User: What surface does this minibinder cover on its target, a substrate-binding periplasmic protein from Rhizobiaceae?

Target: MMAALGIDYRMEILPWARALSLAESQPSTCIFTTGYDEDRAPRFKWVMPLLLDRMVMLKKAGSAVKPLNVEDAKRFTVGTQREDLSSTYLKNNNFTRVDLAVDMESTLKKLLSGRIDLMMTSEKTFETMRADGKAVEAALTLEGKAYGFACNLAVPDATIAAMQGALDRLIKDGVQDRIFAKYGLRKNR

Starting binder: EIVRRRYDFDGLVVAALPTPDGDLVVIPADEPPAVIRLPGYRADAALLRLFPDGRSTIDVEWRRAR

Predicted starting complex, target first:
């Protein structure tokens, strides 16, 4: 995704790939923040969710745009901001009619003016826009993604359970939400 | 452009969350949250290592911000 030739690789090894390899091969090691998926699920022991969010495709309220599914959405022009997870998703899923703007406010302006048919963003961002009175509707909601610690299989189950129990208490007591607010993180759903 | 730093914690770490500004918010099990920063850099990858005596370390790979 994206990085100009040589920028990310001048410093030798991609940190994520190395970190993931180390967590998979070294006992007593976890990596964060790792997206949960079917390929990774059996390779690690998990403590989650540290983050939970879904992606959505928005349309202008009242628009006749009605994609039936992700494949059908390719018929439309889909906008998002540069360097966002949405732009990576669109590229990796072979969208060819993509409009990239400098920020999410610019993307929203294009949507509301009809310059683009759909806008891809996080569900949390959509909820904020609705609360602010923006004239947007969800046209598609994509599968949610949980992120967490991915721990080496040799980490004892008792340790995993202790970590998970502590995380569950933070979530239940509202502490996670308060930390998210204090440090500028978007709340989990 | 990559700087590696190790940070020690007396107990389990139960959350580590990157911020939009590139900092790392770390939540130990029994202590208040800590913010780890390296000015001019963003947290790119981090490994949690767990020790039998109950300690943890976090190795952070910081990538220069653009």
């Amino acid at each position: 995704m994206m990085a100009a030739l040589g920028i990310d690789y001048r410093m030798e090894i991609l940190p994520w790939a190395r970190a993931l390899s180390l967590a998979e091969s070294q006992p007593s090691t976890c990596i964060f923040t790792t997206g949960y998926d079917e390929d990774r699920a059996p390779r690690f022991k998990w403590v989650m969710p540290l983050l939970l969010d879904r992606m959505v495709m928005l349309k202008k309220a009242g628009s006749a745009v009605k994609p039936l599914n992700v494949e059908d959405a390719k018929r439309f022009t889909v906008g998002t901001q540069r360097e966002d997870l949405s732009s990576t998703y669109l590229k990796n899923n072979n969208f060819t009619r993509v409009d990239l703007a400098v920020d999410m406010e610019s993307t929203l302006k294009k949507l509301l003016s009809g310059r683009i048919d759909l806008m891809m963003t996080s569900e949390k961002t959509f909820e904020t826009m609705r609360a602010d009175g923006k004239a947007v509707e969800a046209a598609l909601t994509l599968e949610g993604k949980a992120y967490g610690f991915a721990c080496n299989l040799a980490v004892p189950d008792a340790t995993i359970a202790a970590m998970q129990g502590a995380l569950d208490r933070l979530i239940k007591d509202g502490v996670q939400d308060r930390i998210f607010a204090k440090y500028g993180l978007r709340k989990n759903r | 452009e990559i700087v590696r730093r190790r940070y020690d914690f007396d107990g389990l770490v139960v959350a580590a969350l990157p911020t939009p500004d590139g900092d790392l918010v770390v939540i130990p099990a029994d202590e208040p949250p800590a913010v780890i920063r390296l000015p001019g850099y963003r947290a790119d990858a981090a490994l949690l290592r767990l020790f039998p005596d109950g300690r943890s370390t976090i190795d952070v790979e910081w990538r220069r911000a653009r």

Expert: It covers a largely hydrophobic surface. Binder strand 5 pairs its backbone with target S28, C30 and F32, while strands 2 to 4 lie against target F32, L50 and the helical stretch from A166 to Y183. All structures and binding outcomes here are computed, not measured, and may be mistaken.

User: Binder A16, on strand 2, rests against target F32. What verdict would you give A16F?

Expert: Unfavourable; predicted binding goes down. The mutant has no reliable placement on the target, perhaps because a rigid ring crowds this spot.

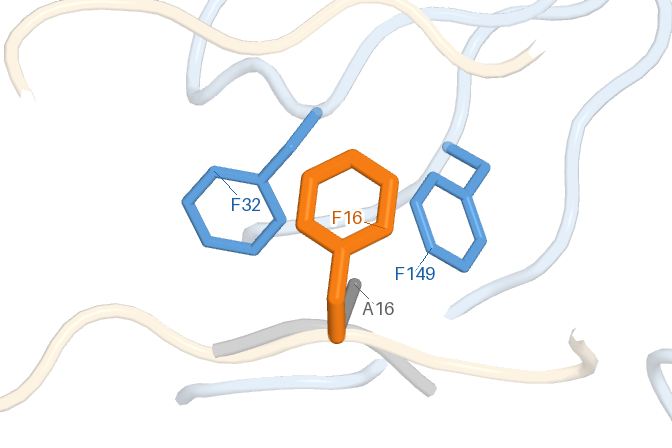
A16F beside target F32 and F149, with the old side chain gray, the new one orange and target residues blue. Each close-up shows one of several predicted models, with close polar atoms joined by dashes; the discussion ignores those that don't recur across predictions.

User: Neighbouring binder A15 grazes target L50 and F149. Which binds more strongly, A15L or the running best?

Expert: The running best, by prediction. The mutant's binding position is uncertain; there may be little room beyond alanine's methyl group.

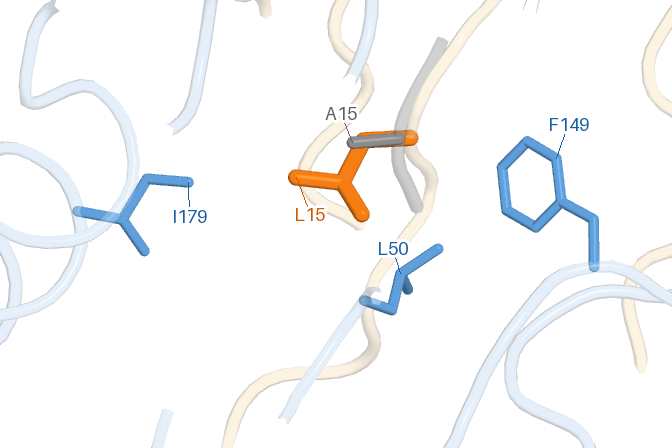
A15L with target L50, F149 and I179.

User: Back at binder A16, against target F32, does binding rise after A16L?

Expert: No, predicted binding stays flat. Leucine keeps target F32 and reaches F149, apparently fitting where phenylalanine does not, but the starting design remains the running best.

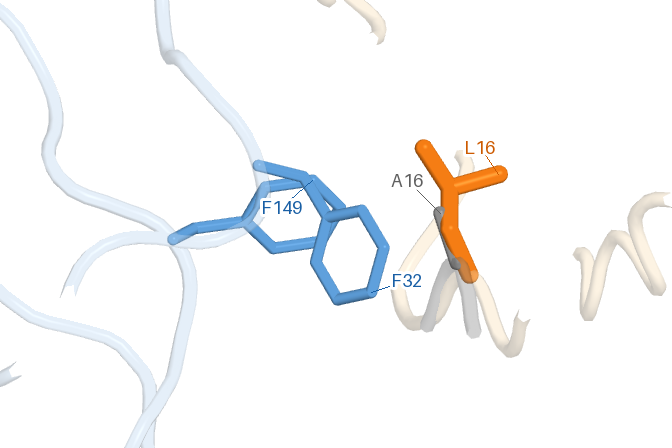
A16L with target F32 and F149.

User: Binder L50, on strand 5, pairs its backbone with target S28 and touches V155. Is L50N worth pursuing?

Expert: No, it is predicted to bind far worse, with no dependable docking. A polar amide probably suits this hydrophobic spot poorly, and asparagine is also a weak strand former.

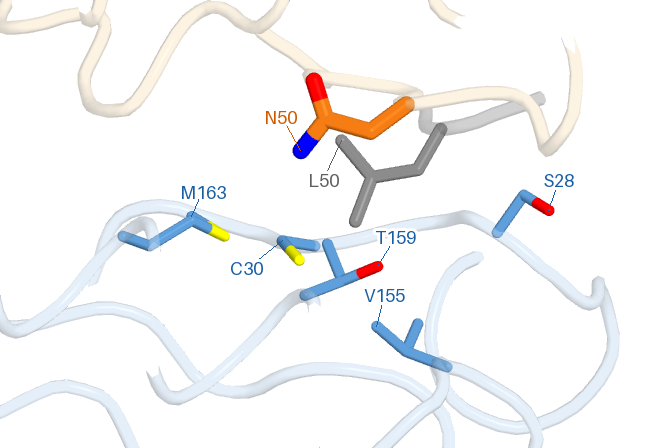
L50N with target S28, C30, V155, T159 and M163.

User: Binder L12 sits in a loop against target M163. Does L12D reduce binding?

Expert: Yes, sharply in the prediction, and the complex becomes uncertain. A charged carboxylate is likely a poor partner for methionine's nonpolar side chain.

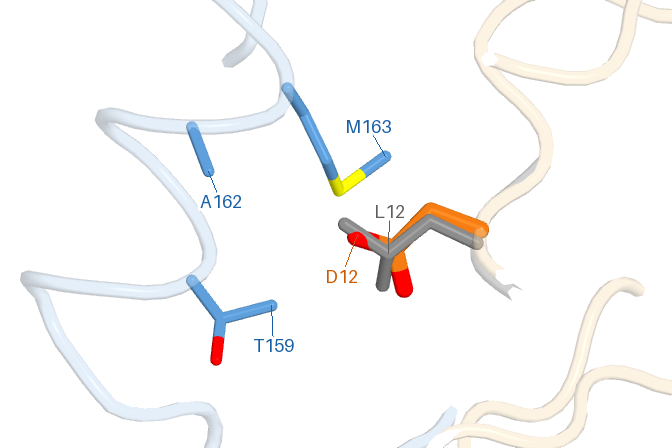
L12D with target T159, A162 and M163.

User: In the same loop, binder V13 only brushes target F149 and M163. What is your verdict on V13L?

Expert: Neutral; computed binding is flat, so the edit is left behind. Leucine makes the same faint contacts, and binder V14 picks up target L170 without evident benefit.

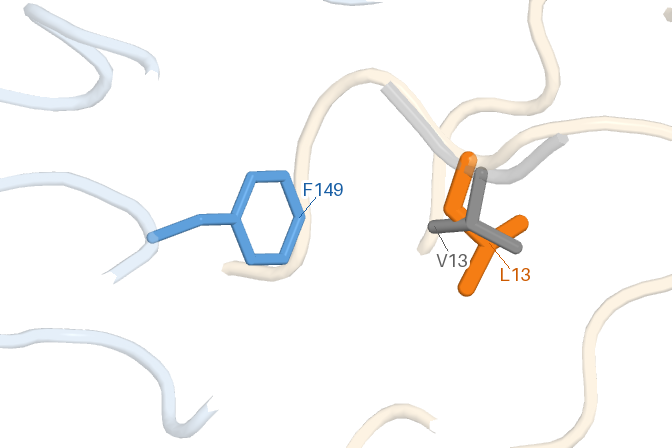
V13L near target F149.

User: Binder L12 meets target M163, and binder V35, on strand 4, meets Y183. How does L12K with V35L rank against the running best?

Expert: The running best is predicted to bind far more strongly, and the mutant cannot be placed reliably. Charge at binder position 12 is a plausible cause, given L12D, but V35L may contribute.

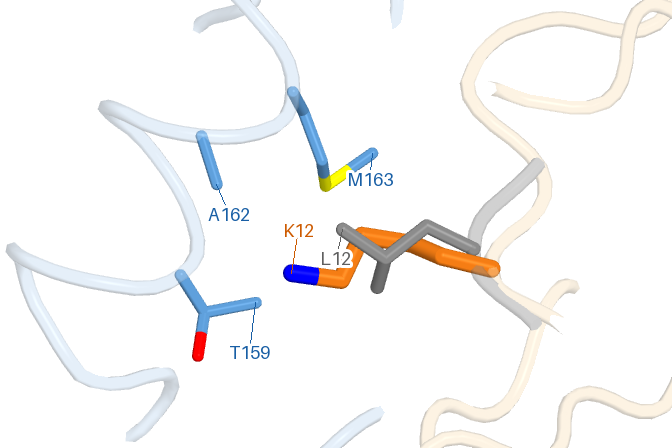
L12K, with the mutant laid onto the earlier design's pose, near target T159, A162 and M163.

User: Take binder A16 again, beside target F32. Does binding rise after A16Q?

Expert: No, it is predicted to fall, with no clear binding position. Since leucine is tolerated and phenylalanine is not, this spot seems to prefer nonpolar side chains of modest size.

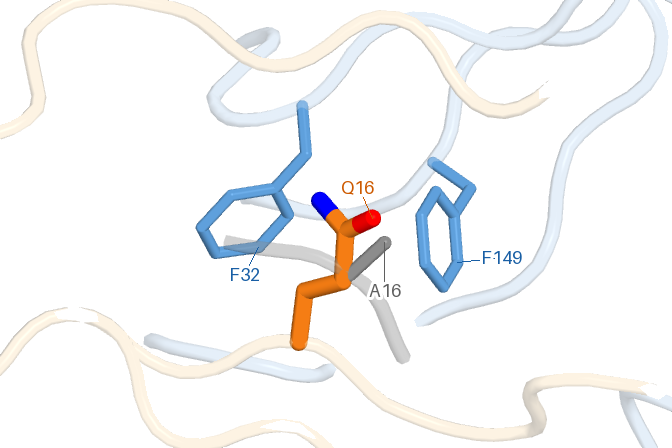
A16Q with target F32 and F149.

User: Binder L47, on strand 5, contacts target L22, T29 and I31. Is L47I worth pursuing?

Expert: Yes, it is predicted to bind better and becomes the running best. Isoleucine retains only target L22, so the contacts do not explain the gain. Its branching near the backbone may steady the pairing strand.

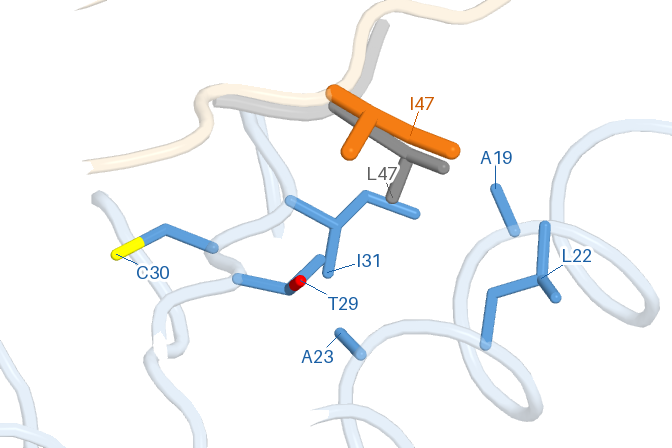
L47I with target A19, L22, A23, T29, C30 and I31.

User: Binder R4, on strand 1, lies near the like charge of target R18. Does R4Y reduce binding?

Expert: Yes, predicted binding drops steeply and the docking becomes unreliable. Removing a repulsion might be expected to help, so the contacts leave this unexplained.

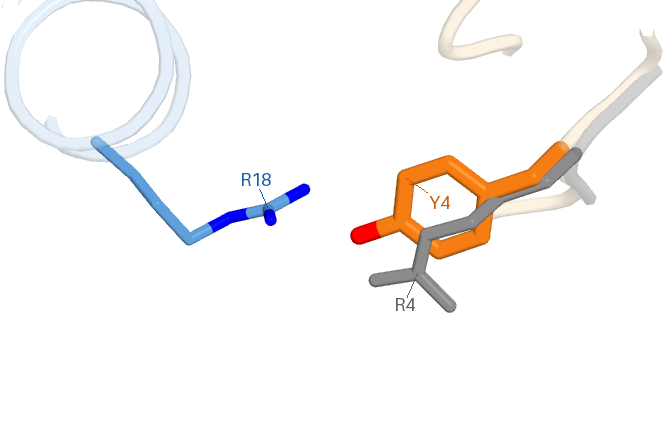
R4Y, with the mutant laid onto the earlier design's pose, near target R18.

User: Binder L17, on strand 2, nestles against target L50, F180 and L185, while binder A46, on strand 5, touches F32. What verdict would you give L17Y with A46Y?

Expert: Favourable; predicted binding goes up, and both edits join L47I in the running best. Binder Y17 keeps those hydrophobic partners, touches target L51 and hydrogen-bonds to Q176. Binder Y46 lies against target F32. Tyrosine plausibly suits both sites, offering a broad ring and a hydroxyl, but neither edit can be credited alone.

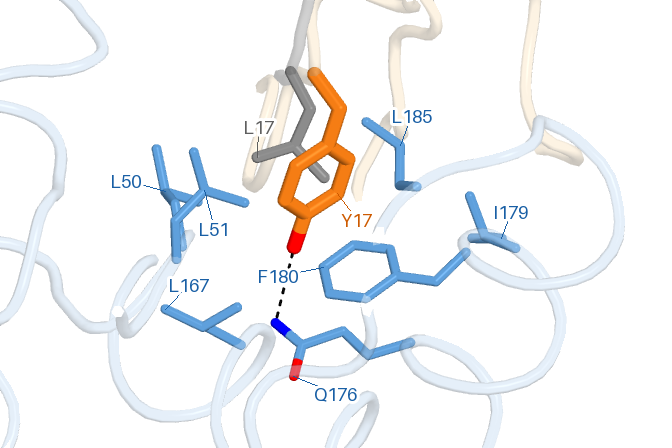
L17Y with target L50, L51, L167, Q176, I179, F180 and L185.

User: Binder L50 hydrogen-bonds through its backbone to target S28 and touches V155. Which binds more strongly, L50V or the running best?

Expert: The mutant appears stronger in the prediction, so L50V is carried forward. Valine keeps those contacts and adds target T159 and M163 as the binder repositions. Binder A15 now meets target L50, binder Y17 hydrogen-bonds to that residue's backbone, and binder Y46 reaches target F149. Binder R4 moves away from target R18, and binder A16 and L24 leave target F32. Unlike asparagine, valine is nonpolar and favours strands, and its compactness may allow closer seating.

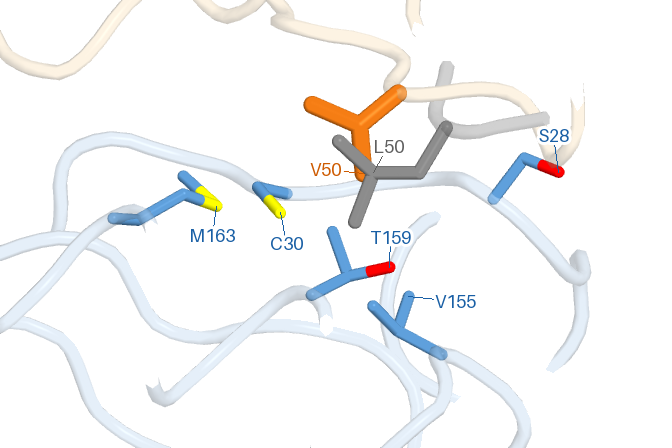
L50V with target S28, C30, V155, T159 and M163.

User: Binder Y17 touches target L50, F180 and L185, hydrogen-bonding to Q176 and the L50 backbone. Does binding rise after Y17W?

Expert: No, it stays flat in the prediction, so tyrosine remains. Tryptophan keeps the backbone bond and adds contact with target L51 and I179, but touches Q176 without a hydrogen bond. Contacts elsewhere come and go, and these trades may cancel.

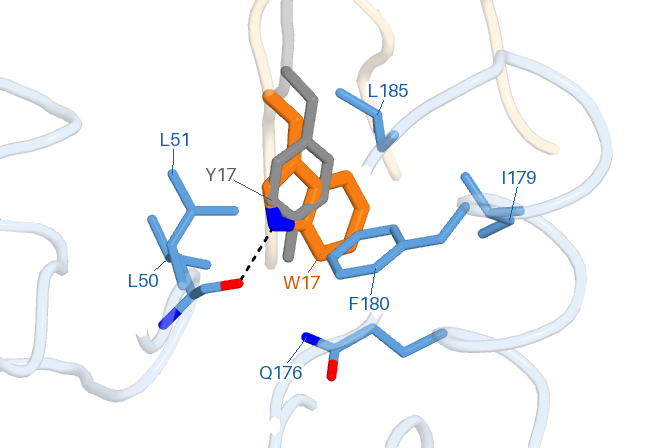
Y17W with target L50, L51, Q176, I179, F180 and L185.

User: Binder Y46 lies against target F32 and F149. Is Y46D worth pursuing?

Expert: No, it is predicted to bind far worse. Aspartate finds no lasting partner, and the binder moves, bringing its P18 to target F32 and taking its A15 off target L50. A short, charged side chain probably suits this aromatic patch badly.

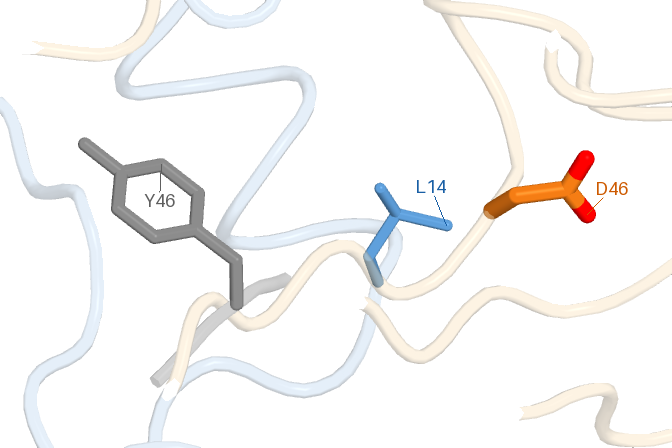
Y46D, with the old binder laid onto the new pose, near target L14.

User: Binder R4 now only skims target I7 and L14. Does R4Q reduce binding?

Expert: No, predicted binding holds, and the running best stands. Glutamine makes no persistent contact, suggesting that arginine's light touch contributes little.

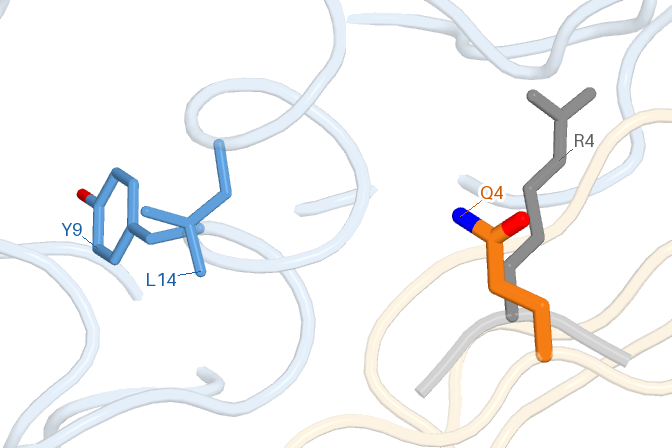
R4Q near target Y9 and L14.

User: Binder R4 skims target I7 and L14, and binder A15 sits against target L50. What is your verdict on R4M with A15N?

Expert: Strongly unfavourable; predicted binding goes far down. The binder settles differently, with methionine lacking a stable contact and asparagine hydrogen-bonding to target Q176 instead of touching L50. A15L makes crowding at binder position 15 a reasonable suspect, but R4M cannot be cleared.

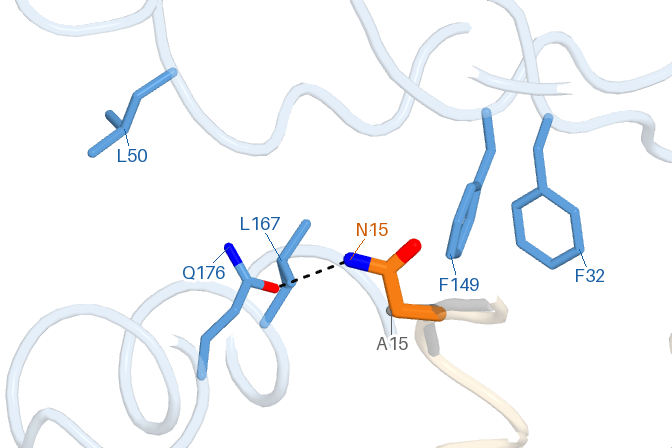
A15N with target F32, L50, F149, L167 and Q176.

User: Binder R4 brushes target I7 and L14, while binder F51, on strand 5, contacts S28. How does R4P with F51Y rank against the running best?

Expert: They look equivalent in the prediction, and neither edit is kept. Neither new residue holds a target contact. The binder slides, regaining target F32 through A16 and L24 but losing some contacts from its A15, Y17 and Y46, perhaps an even exchange.

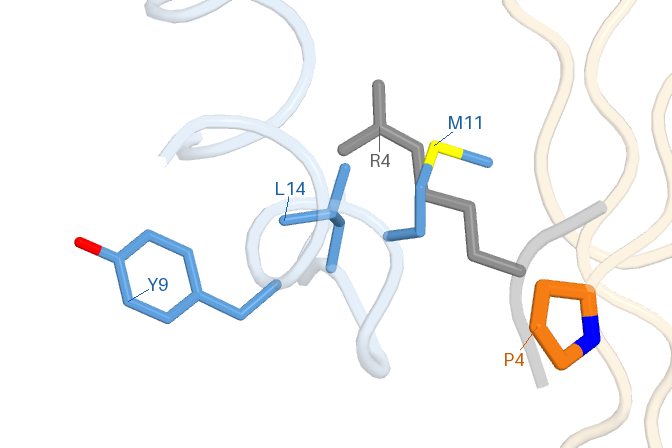
R4P near target Y9, M11 and L14.

User: Binder A15 rests against target L50. Does binding rise after A15Y?

Expert: No, predicted binding falls a long way. The new tyrosine still touches target L50, but the binder is displaced, and its Y17 loses both target L50 and the hydrogen bond to Q176. The extra bulk likely pushes that neighbour out of place.

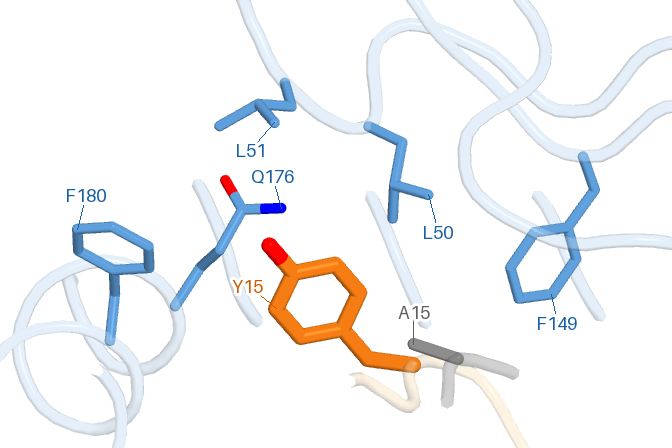
A15Y with target L50, L51, F149, Q176 and F180.

User: Which design is best overall?

Expert: The one carrying L17Y, A46Y, L47I and L50V. It is predicted to bind far better than the start, with a confidently modelled interface.

Final binder: EIVRRRYDFDGLVVAAYPTPDGDLVVIPADEPPAVIRLPGYRADAYILRVFPDGRSTIDVEWRRAR

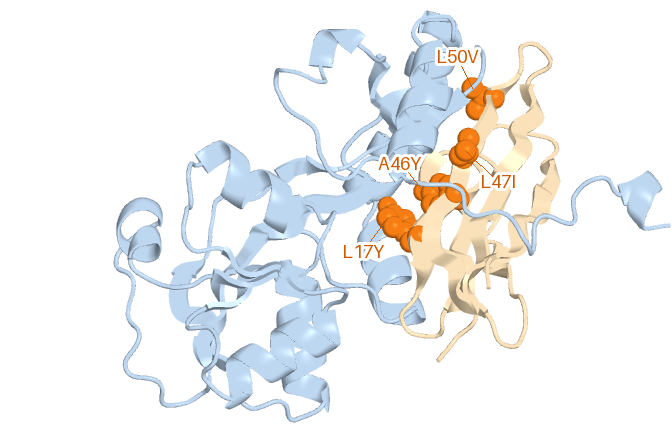
The whole final complex, with the target pale blue, the binder pale orange and side chains that differ from the start as orange spheres.

User: What does this target want from a binder?

Expert: The predictions favour a binder strand paired with target S28 and C30, surrounded by well-fitted hydrophobic contacts. On that strand they favour isoleucine at 47 and valine at 50, the latter facing target V155, T159 and M163. Binder L48 also meets target C30 and F149, and binder R49 hydrogen-bonds to target Q26 and T29, though neither is varied here.

They also favour aromatics at binder positions 17 and 46, whose gain is seen only as a pair. Tyrosine or tryptophan at 17 fits among target L50, F180 and L185 and hydrogen-bonds to the L50 backbone, while tyrosine at 46 covers target F32 and F149. Binder V14, V25, I27 and V35 supply further nonpolar contact along the target's helices.

Predicted binding is best served by keeping binder position 15 as small as alanine and position 16 as alanine or leucine. The changes to avoid are charge at binder 12 or 46, a polar amide at 16 or 50, and a large ring at 15 or 16. Binder position 4 makes little contact and accepts glutamine, yet tyrosine there fares badly in an earlier design, so even peripheral edits need checking.